# Antibody side chains against a nuclear transport factor 2 family protein

The target is a nuclear transport factor 2 family protein from Microbacteriaceae: MIQANIAVDNSAVEGERVDVSLNNVVFEMVTSTTSVVAAEPTLFRYFENEGVVWGDYTGDTVIEGRFSGIREGDTLHMSYNHRSKNGNLVHGNDTTIVSRQADGLLRLTEFYVGANGEPQLSVCREVAAK

The starting binder is an antibody Fv, its heavy (H:) and light (L:) chains each numbered sequentially: VH: EVQLVESGGGLVKPGGSLKLSCAASGFRLLLYPMSWVRQSPEKRLEWVATIVIALDKTYYPDSVKGRFTISRDNAKNTLYLQMSSLRSDDTAIYYCTRDLEEGRAFDYWGQGTILTVSS VL: DIVVTQSPKFMSTSAGDRVSITCKARQDISNKLNWYQQKPGQSPKLLIYRASNRHTGVPDRFTGSGSGTDFTLTISSVQSEDVADYFCQQDYTTPLTFGAGTKLELK

Folding the sequences together gives this model.
């Protein structure tokens, strides 16, 4: 008689494809390669309509930020601008990959190249309702 | 479960070429910077390539730049290392690695595949 | 290239002892220093990232400390399963570089 062995890890691939709209979804930054995430993490309010993504962000060092871009499947091609607490104006671009975490909430992985040419990334998680 | 399985190692003469493969499961390659790290017979570890698929960017140390090319097949969730102009000091165990999200530490390693370059 | 230098290269100790391995960077690398354990016949495993954060599943007896140029991995009570080579690695800038390793043995 063969004992049924339940695998600790299932066959699911981390970062499963995501069909869901980002419209009215709030994300918070949880990790970054460049810094320790602050007590008041950056929050992103996302909107989406027919492949166009936009929104605003604030928190950490960001007083007021805006972003916009185009969605191709799970990939977002984004431009962002913000004013920092020190008064500086920041502009950049990133490629963001949308995925789903094991708990069913959405995850964003934002990839960009830093000023020194080094690859950088940050991770944001969907802020759950309730 | 995250797994990385390297293959394609073997015996090659100096000047030769070889392509290594790394089959990944449990995650999508697109979501993480992926690297190759080698370990010499003297057990010294050396980073030899990184790809950031989302940015279409690759990085190499001077020791292999121009001779090694990191690439991937997203449909097969497989990472590659094409090596050419091989030299005896390229002899090593080659590991496929995944970068940690919180930096460039290597949080998963395959079992490695052995390349021997000998005349 | 940022050279990181480990010491000692070899350490023989008794079970239950407290041991420390140091890694010195040639320049300030902030907290961008990682530690790996490699047991005989196995691939390296990540122990500590960002100088002091234990990776998932790493026992509490492993502690990382330091910043800037001087970093330490401490094993508070060495167990027989801790016999391994230990490597530090900086990720402040490319090329990513490793220390030469420290071999830990019991008696």

All structures and binding outcomes described here are computed predictions, not measurements.

## CDR-H1 and the neighbouring loops

The first candidate swaps H:Leu30 to Ile, H:Ala54 to Ser and H:Leu55 to Val. In the starting baseline, H:Leu30 rests on target Ile97, H:Ala54 on Thr95, Ile97 and Phe111, and H:Leu55 on Phe111 and Tyr112 (unprefixed residues are the target's). This binder is predicted to stick far worse and cannot be placed reliably. A hydroxyl and a shortened side chain may suit the hydrophobic surface poorly, but the swaps cannot be separated.

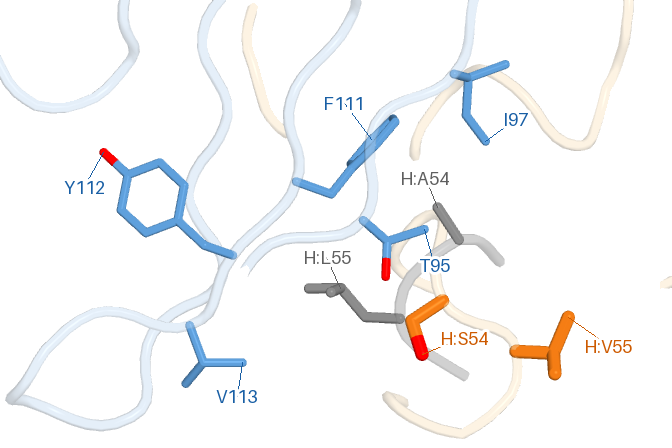
H:Ala54 to Ser and H:Leu55 to Val, overlaid on the baseline pose near Thr95, Ile97, Phe111 and Tyr112, with old side chains gray, new ones orange and target residues blue. In every panel, a dashed line is a polar contact in that particular model; the description keeps to bonds found in a majority of the models.

The next combines H:Leu31 to His, H:Tyr32 to Asp and L:Thr94 to Tyr. The leucine lies against Gly15, Ile97 and Ser99, while the tyrosine hydrogen-bonds to Glu14 and the threonine to Glu118. Introducing these swaps is expected to lower binding sharply, and no dependable pose emerges. An aspartate facing Glu14 could be repelled, though any of the swaps might contribute.

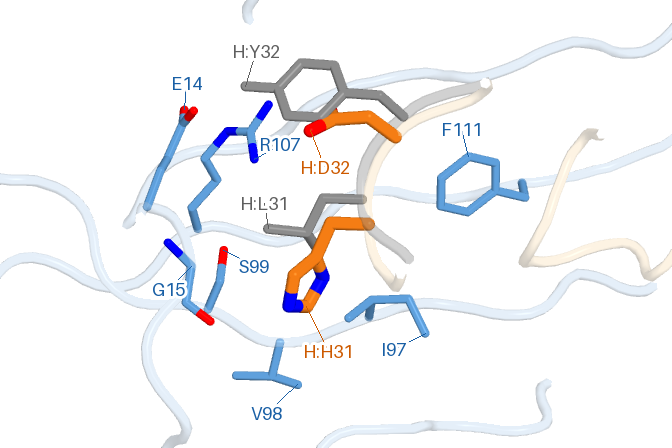
H:Leu31 to His and H:Tyr32 to Asp, overlaid on the baseline pose near Glu14, Gly15, Ile97 and Ser99.

H:Phe27 to Gln replaces a ring that only grazes Glu14. Predicted binding suffers greatly. The glutamine makes no lasting contact, and the pose shifts, relieving a like-charge approach between H:Glu101 and Glu14. These contacts do not explain the loss; the ring may instead support the shape of CDR-H1.

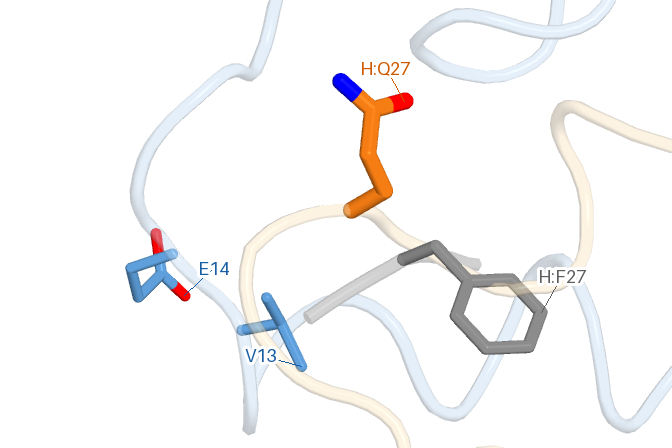
H:Phe27 to Gln, with target Val13 and Glu14.

H:Leu31 to Glu alters, by itself, the side chain that covers Gly15, Ile97 and Ser99. The resulting binder is predicted to hold far less well, and its position is uncertain. A carboxylate is probably costly to bury against Ile97, particularly with the acidic Glu14 and Glu16 nearby.

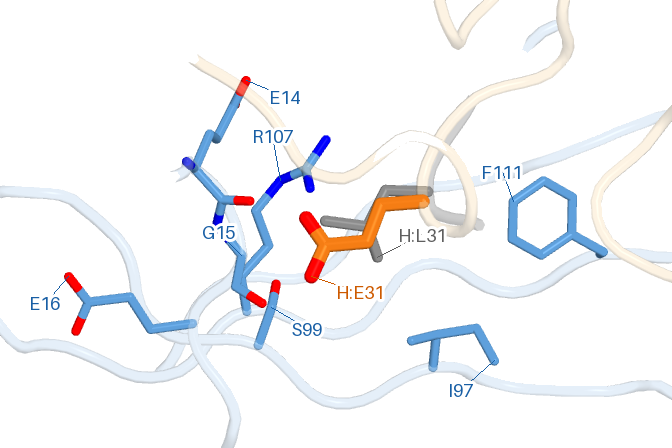
H:Leu31 to Glu, overlaid on the baseline pose near Glu14, Gly15, Glu16, Ile97 and Ser99.

Another candidate joins H:Phe27 to Pro, H:Tyr59 to Trp and H:Gly103 to Asp. H:Tyr59 leans on Pro119, whereas H:Phe27 and H:Gly103 merely brush Glu14 and Thr33, respectively. The combination is expected to weaken binding severely and yields no trustworthy pose. Gaining a proline or losing a glycine can distort a loop, so the bulkier tryptophan need not be responsible.

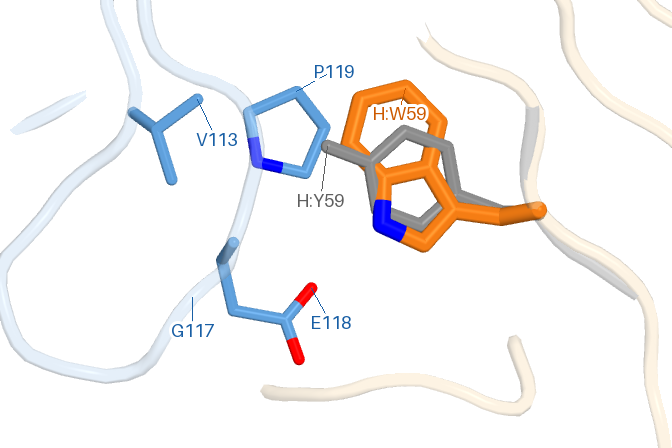
H:Tyr59 to Trp, overlaid on the baseline pose near Val113, Glu118 and Pro119.

H:Arg28 to Ala truncates a residue that lies against Gly15, hydrogen-bonds to its backbone and forms a salt bridge with Asp74. Modelled binding suffers heavily, with no settled placement. Alanine has neither the reach nor the positive charge that probably secures this acidic edge of the site.

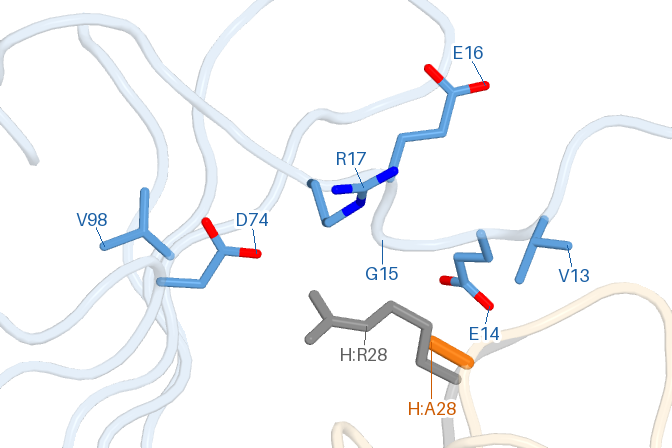
H:Arg28 to Ala, overlaid on the baseline pose near Glu14, Gly15, Glu16 and Asp74.

H:Gly26 to Glu, H:Phe27 to Arg and H:Arg98 to His come together. The first two original residues skim Glu14, and the third has no persistent target contact. This binder is predicted to stick worse than the baseline. The pose shifts, and of the new residues only H:Glu26 engages the target, at Val13. H:Tyr32 gains Ile97 and Thr109, and the H:Ala54 backbone hydrogen-bonds to Thr95, but H:Leu30 leaves Ile97 and H:Leu31 leaves Gly15 and Ser99. The new contacts apparently do not repay the displacement of the leucines.

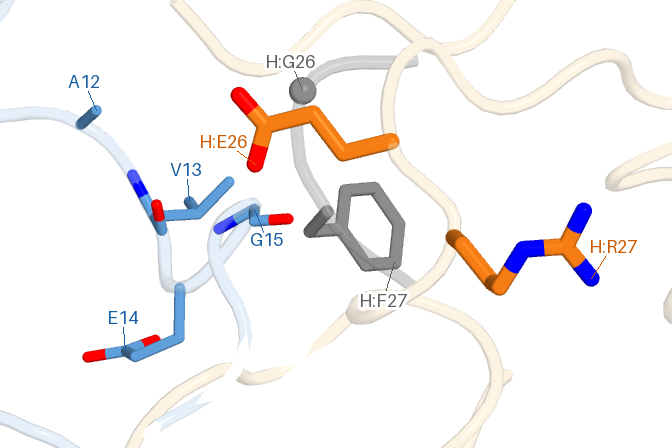
H:Gly26 to Glu and H:Phe27 to Arg near Val13 and Glu14, with the old binder overlaid on the new pose.

## The surface around Ile97, Phe111 and Pro119

The following candidate swaps H:Leu30 to Phe, H:Val52 to Tyr and H:Ala54 to Phe. H:Leu30 meets Ile97, H:Val52 meets Phe111 and Pro119, and H:Ala54 fits against Thr95, Ile97 and Phe111. Introducing these rings is expected to lower binding greatly, and the complex cannot be modelled with confidence. Together they probably overfill a closely fitted surface.

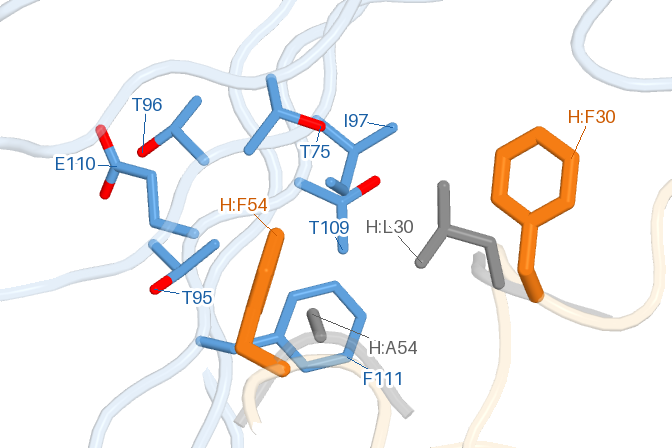
H:Ala54 to Phe and H:Leu30 to Phe, overlaid on the baseline pose near Thr95, Ile97 and Phe111.

H:Ala54 to Thr, H:Tyr59 to Phe and L:Thr94 to Asp alter, in turn, the contact with Thr95, Ile97 and Phe111, the contact with Pro119, and hydrogen bonding to Glu118. Predicted binding falls steeply, without a reliable pose. Repulsion between the aspartate and Glu118 is plausible, as is crowding at H:54, but neither is isolated.

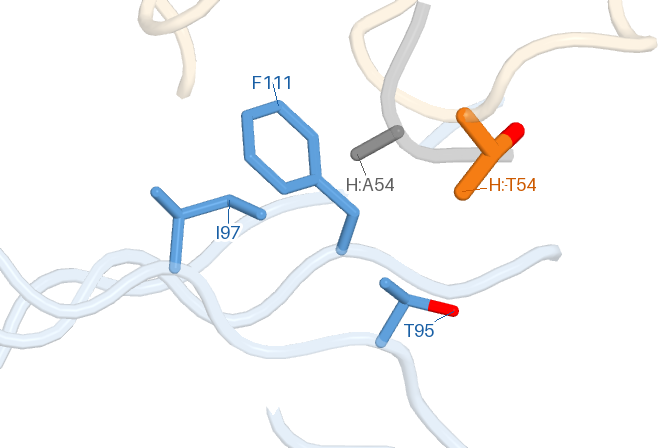
H:Ala54 to Thr, overlaid on the baseline pose near Thr95, Ile97 and Phe111.

H:Leu30 to Trp enlarges a side chain that sits on Ile97. The binder bearing it is predicted to stick far worse and finds no convincing placement. Hydrophobicity alone seems insufficient here, since the rigid indole is probably too large for the space.

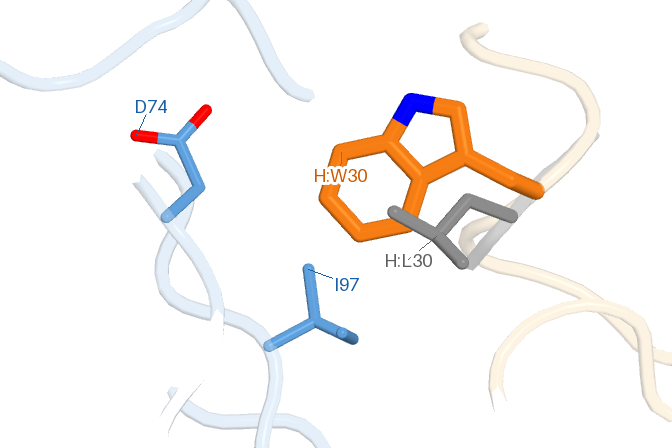
H:Leu30 to Trp, overlaid on the baseline pose near Asp74 and Ile97.

H:Tyr59 to Lys exchanges the ring resting on Pro119 for a flexible, charged chain. The swap is expected to lower binding substantially, leaving the pose undetermined. Aromatic rings stack well against proline, and a positive charge near Glu118 seemingly cannot replace that fit.

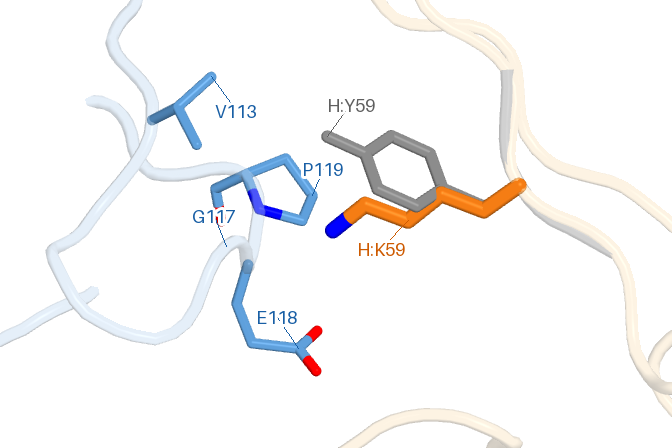
H:Tyr59 to Lys, overlaid on the baseline pose near Glu118 and Pro119.

A further candidate combines H:Phe27 to Leu, H:Leu30 to Phe and H:Arg98 to Thr. Of the originals, only H:Leu30 makes firm contact, with Ile97; H:Phe27 just reaches Glu14. Computed binding suffers badly, and no credible pose results. This agrees with the earlier losses on replacing H:Phe27 or enlarging H:Leu30, without showing which swap dominates.

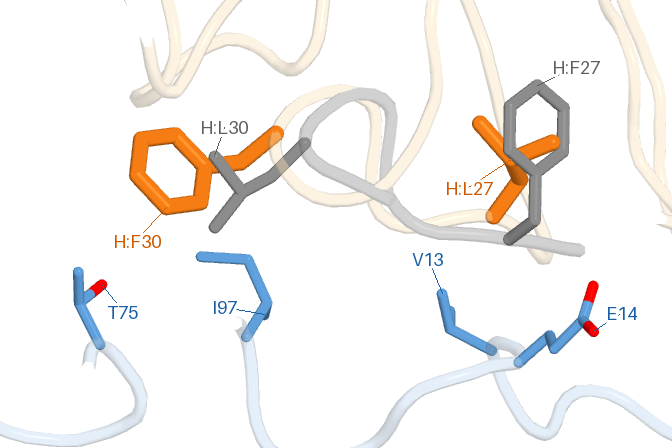
H:Leu30 to Phe and H:Phe27 to Leu, overlaid on the baseline pose near Glu14 and Ile97.

H:Pro33 to Leu changes a residue in contact with Phe111 and Leu121. This binder is predicted to stick far better and becomes the baseline. The leucine keeps both partners and reaches Pro119, while H:Glu101 gains Leu121. Meanwhile, H:Arg28 loses its salt bridge to Asp74, H:Leu31 its contact with Gly15, and H:Tyr32 its hydrogen bond to Glu14. Fuller coverage of the hydrophobic patch probably outweighs these peripheral losses.

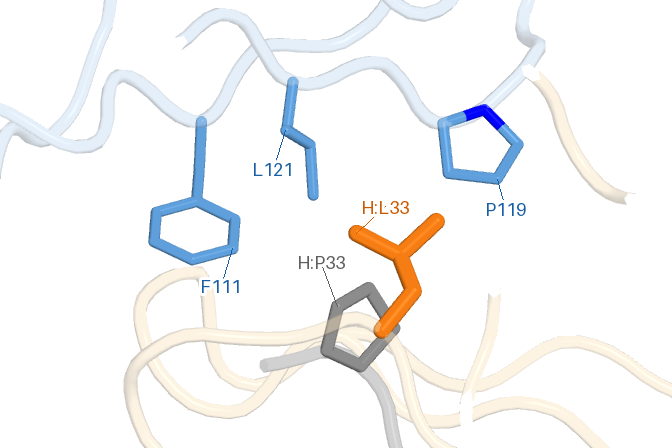
H:Pro33 to Leu, with target Phe111, Pro119 and Leu121.

With H:Leu33 carried forward, H:Ala54 to Gly removes the methyl group that now meets Ile97 and Phe111. Introducing glycine is expected to lower binding. It makes only glancing contact with Thr95 and Phe111, and although H:Val52 picks up Pro119, H:Leu33 loses both Pro119 and Leu121. The methyl probably fills a small hollow and steadies the neighbouring packing.

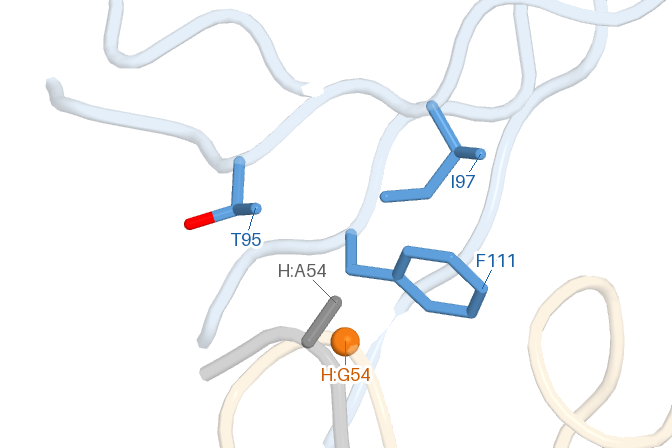
H:Ala54 to Gly, with target Thr95, Ile97 and Phe111.

## CDR-H3 alongside CDR-H1

The next candidate swaps H:Tyr32 to Val, H:Leu33 to Ser and H:Glu101 to Asp. The tyrosine lightly touches Arg107, Phe111 and Leu121, and the leucine covers Phe111, Pro119 and Leu121. The glutamate forms a salt bridge with Arg107 and lies along Leu121 and Val123. Predicted binding suffers greatly, with no dependable pose. Every replacement is smaller, so together they may uncover the hydrophobic patch and stretch the salt bridge.

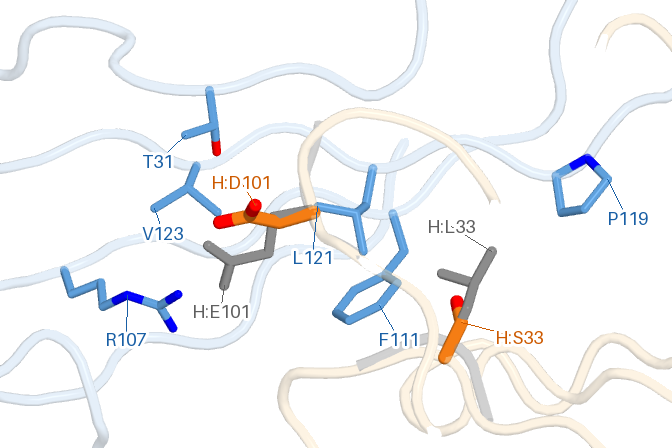
H:Glu101 to Asp and H:Leu33 to Ser, overlaid on the baseline pose near Arg107, Phe111, Leu121 and Val123.

Another joins H:Leu30 to Ile, H:Asp99 to Gly and H:Gly103 to Ser. H:Leu30 rests on Ile97, H:Asp99 has no stable target contact, and H:Gly103 brushes Ser32 and Thr33. The binder bearing these swaps is predicted to stick better and becomes the baseline. The isoleucine retains Ile97, H:Gly99 stays out of contact, and the serine grazes Thr33. Elsewhere, H:Arg104 gains Thr33 and Glu118, H:Arg28 settles against Gly15, and H:Leu33 loses Pro119. A rearranged CDR-H3 may bring H:Arg104 into play, though no single swap can be credited.

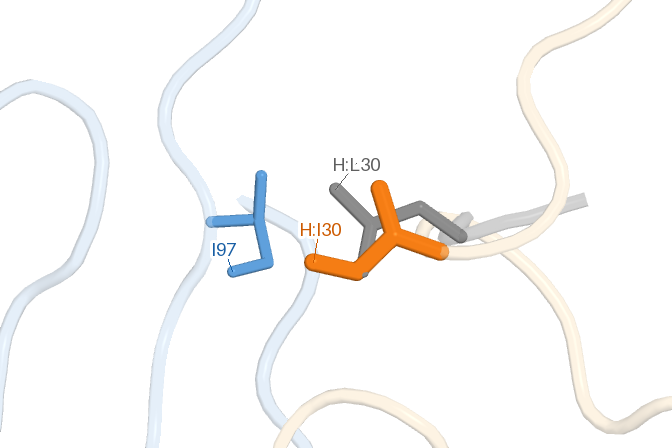
H:Leu30 to Ile, with target Ile97.

## The complete interface

The best design carries H:Leu30 to Ile, H:Pro33 to Leu, H:Asp99 to Gly and H:Gly103 to Ser. It is predicted to bind far better than the start, with a confidently modelled interface.

Its sequence is: VH: EVQLVESGGGLVKPGGSLKLSCAASGFRLILYLMSWVRQSPEKRLEWVATIVIALDKTYYPDSVKGRFTISRDNAKNTLYLQMSSLRSDDTAIYYCTRGLEESRAFDYWGQGTILTVSS VL: DIVVTQSPKFMSTSAGDRVSITCKARQDISNKLNWYQQKPGQSPKLLIYRASNRHTGVPDRFTGSGSGTDFTLTISSVQSEDVADYFCQQDYTTPLTFGAGTKLELK

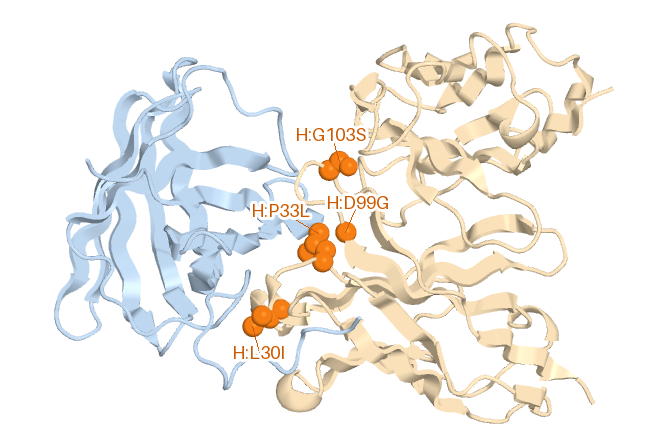
The final complex, with the target pale blue, the binder pale orange and side chains differing from the start as orange spheres.

The predictions favor closely sized nonpolar side chains over the target strands bearing Ile97 and Phe111. These are leucine or isoleucine at H:30, leucine at H:31 and H:33, and alanine at H:54, with H:Val52 and H:Leu55 alongside and H:Tyr59 against Pro119. Leucine at H:33 gives the clearest predicted gain from a single swap.

Around this centre, the modelled complex relies on complementary polar groups. H:Arg28 hydrogen-bonds to the Gly15 backbone, H:Glu101 pairs with Arg107, and L:Lys32 hydrogen-bonds to the backbone of Thr33 and Thr34. Glu118 receives a salt bridge from H:Arg104 and hydrogen bonds from L:Thr93 and L:Thr94.

The predictions disfavor tryptophan at H:30, negative charge at H:31, lysine at H:59, and trimming H:Arg28 or H:Ala54. They also favor keeping H:Phe27, despite its slight target contact. Less certainly, because these swaps appear only in combinations, they argue against bulky rings at H:52 and H:54 and acidic residues facing Glu14 or Glu118.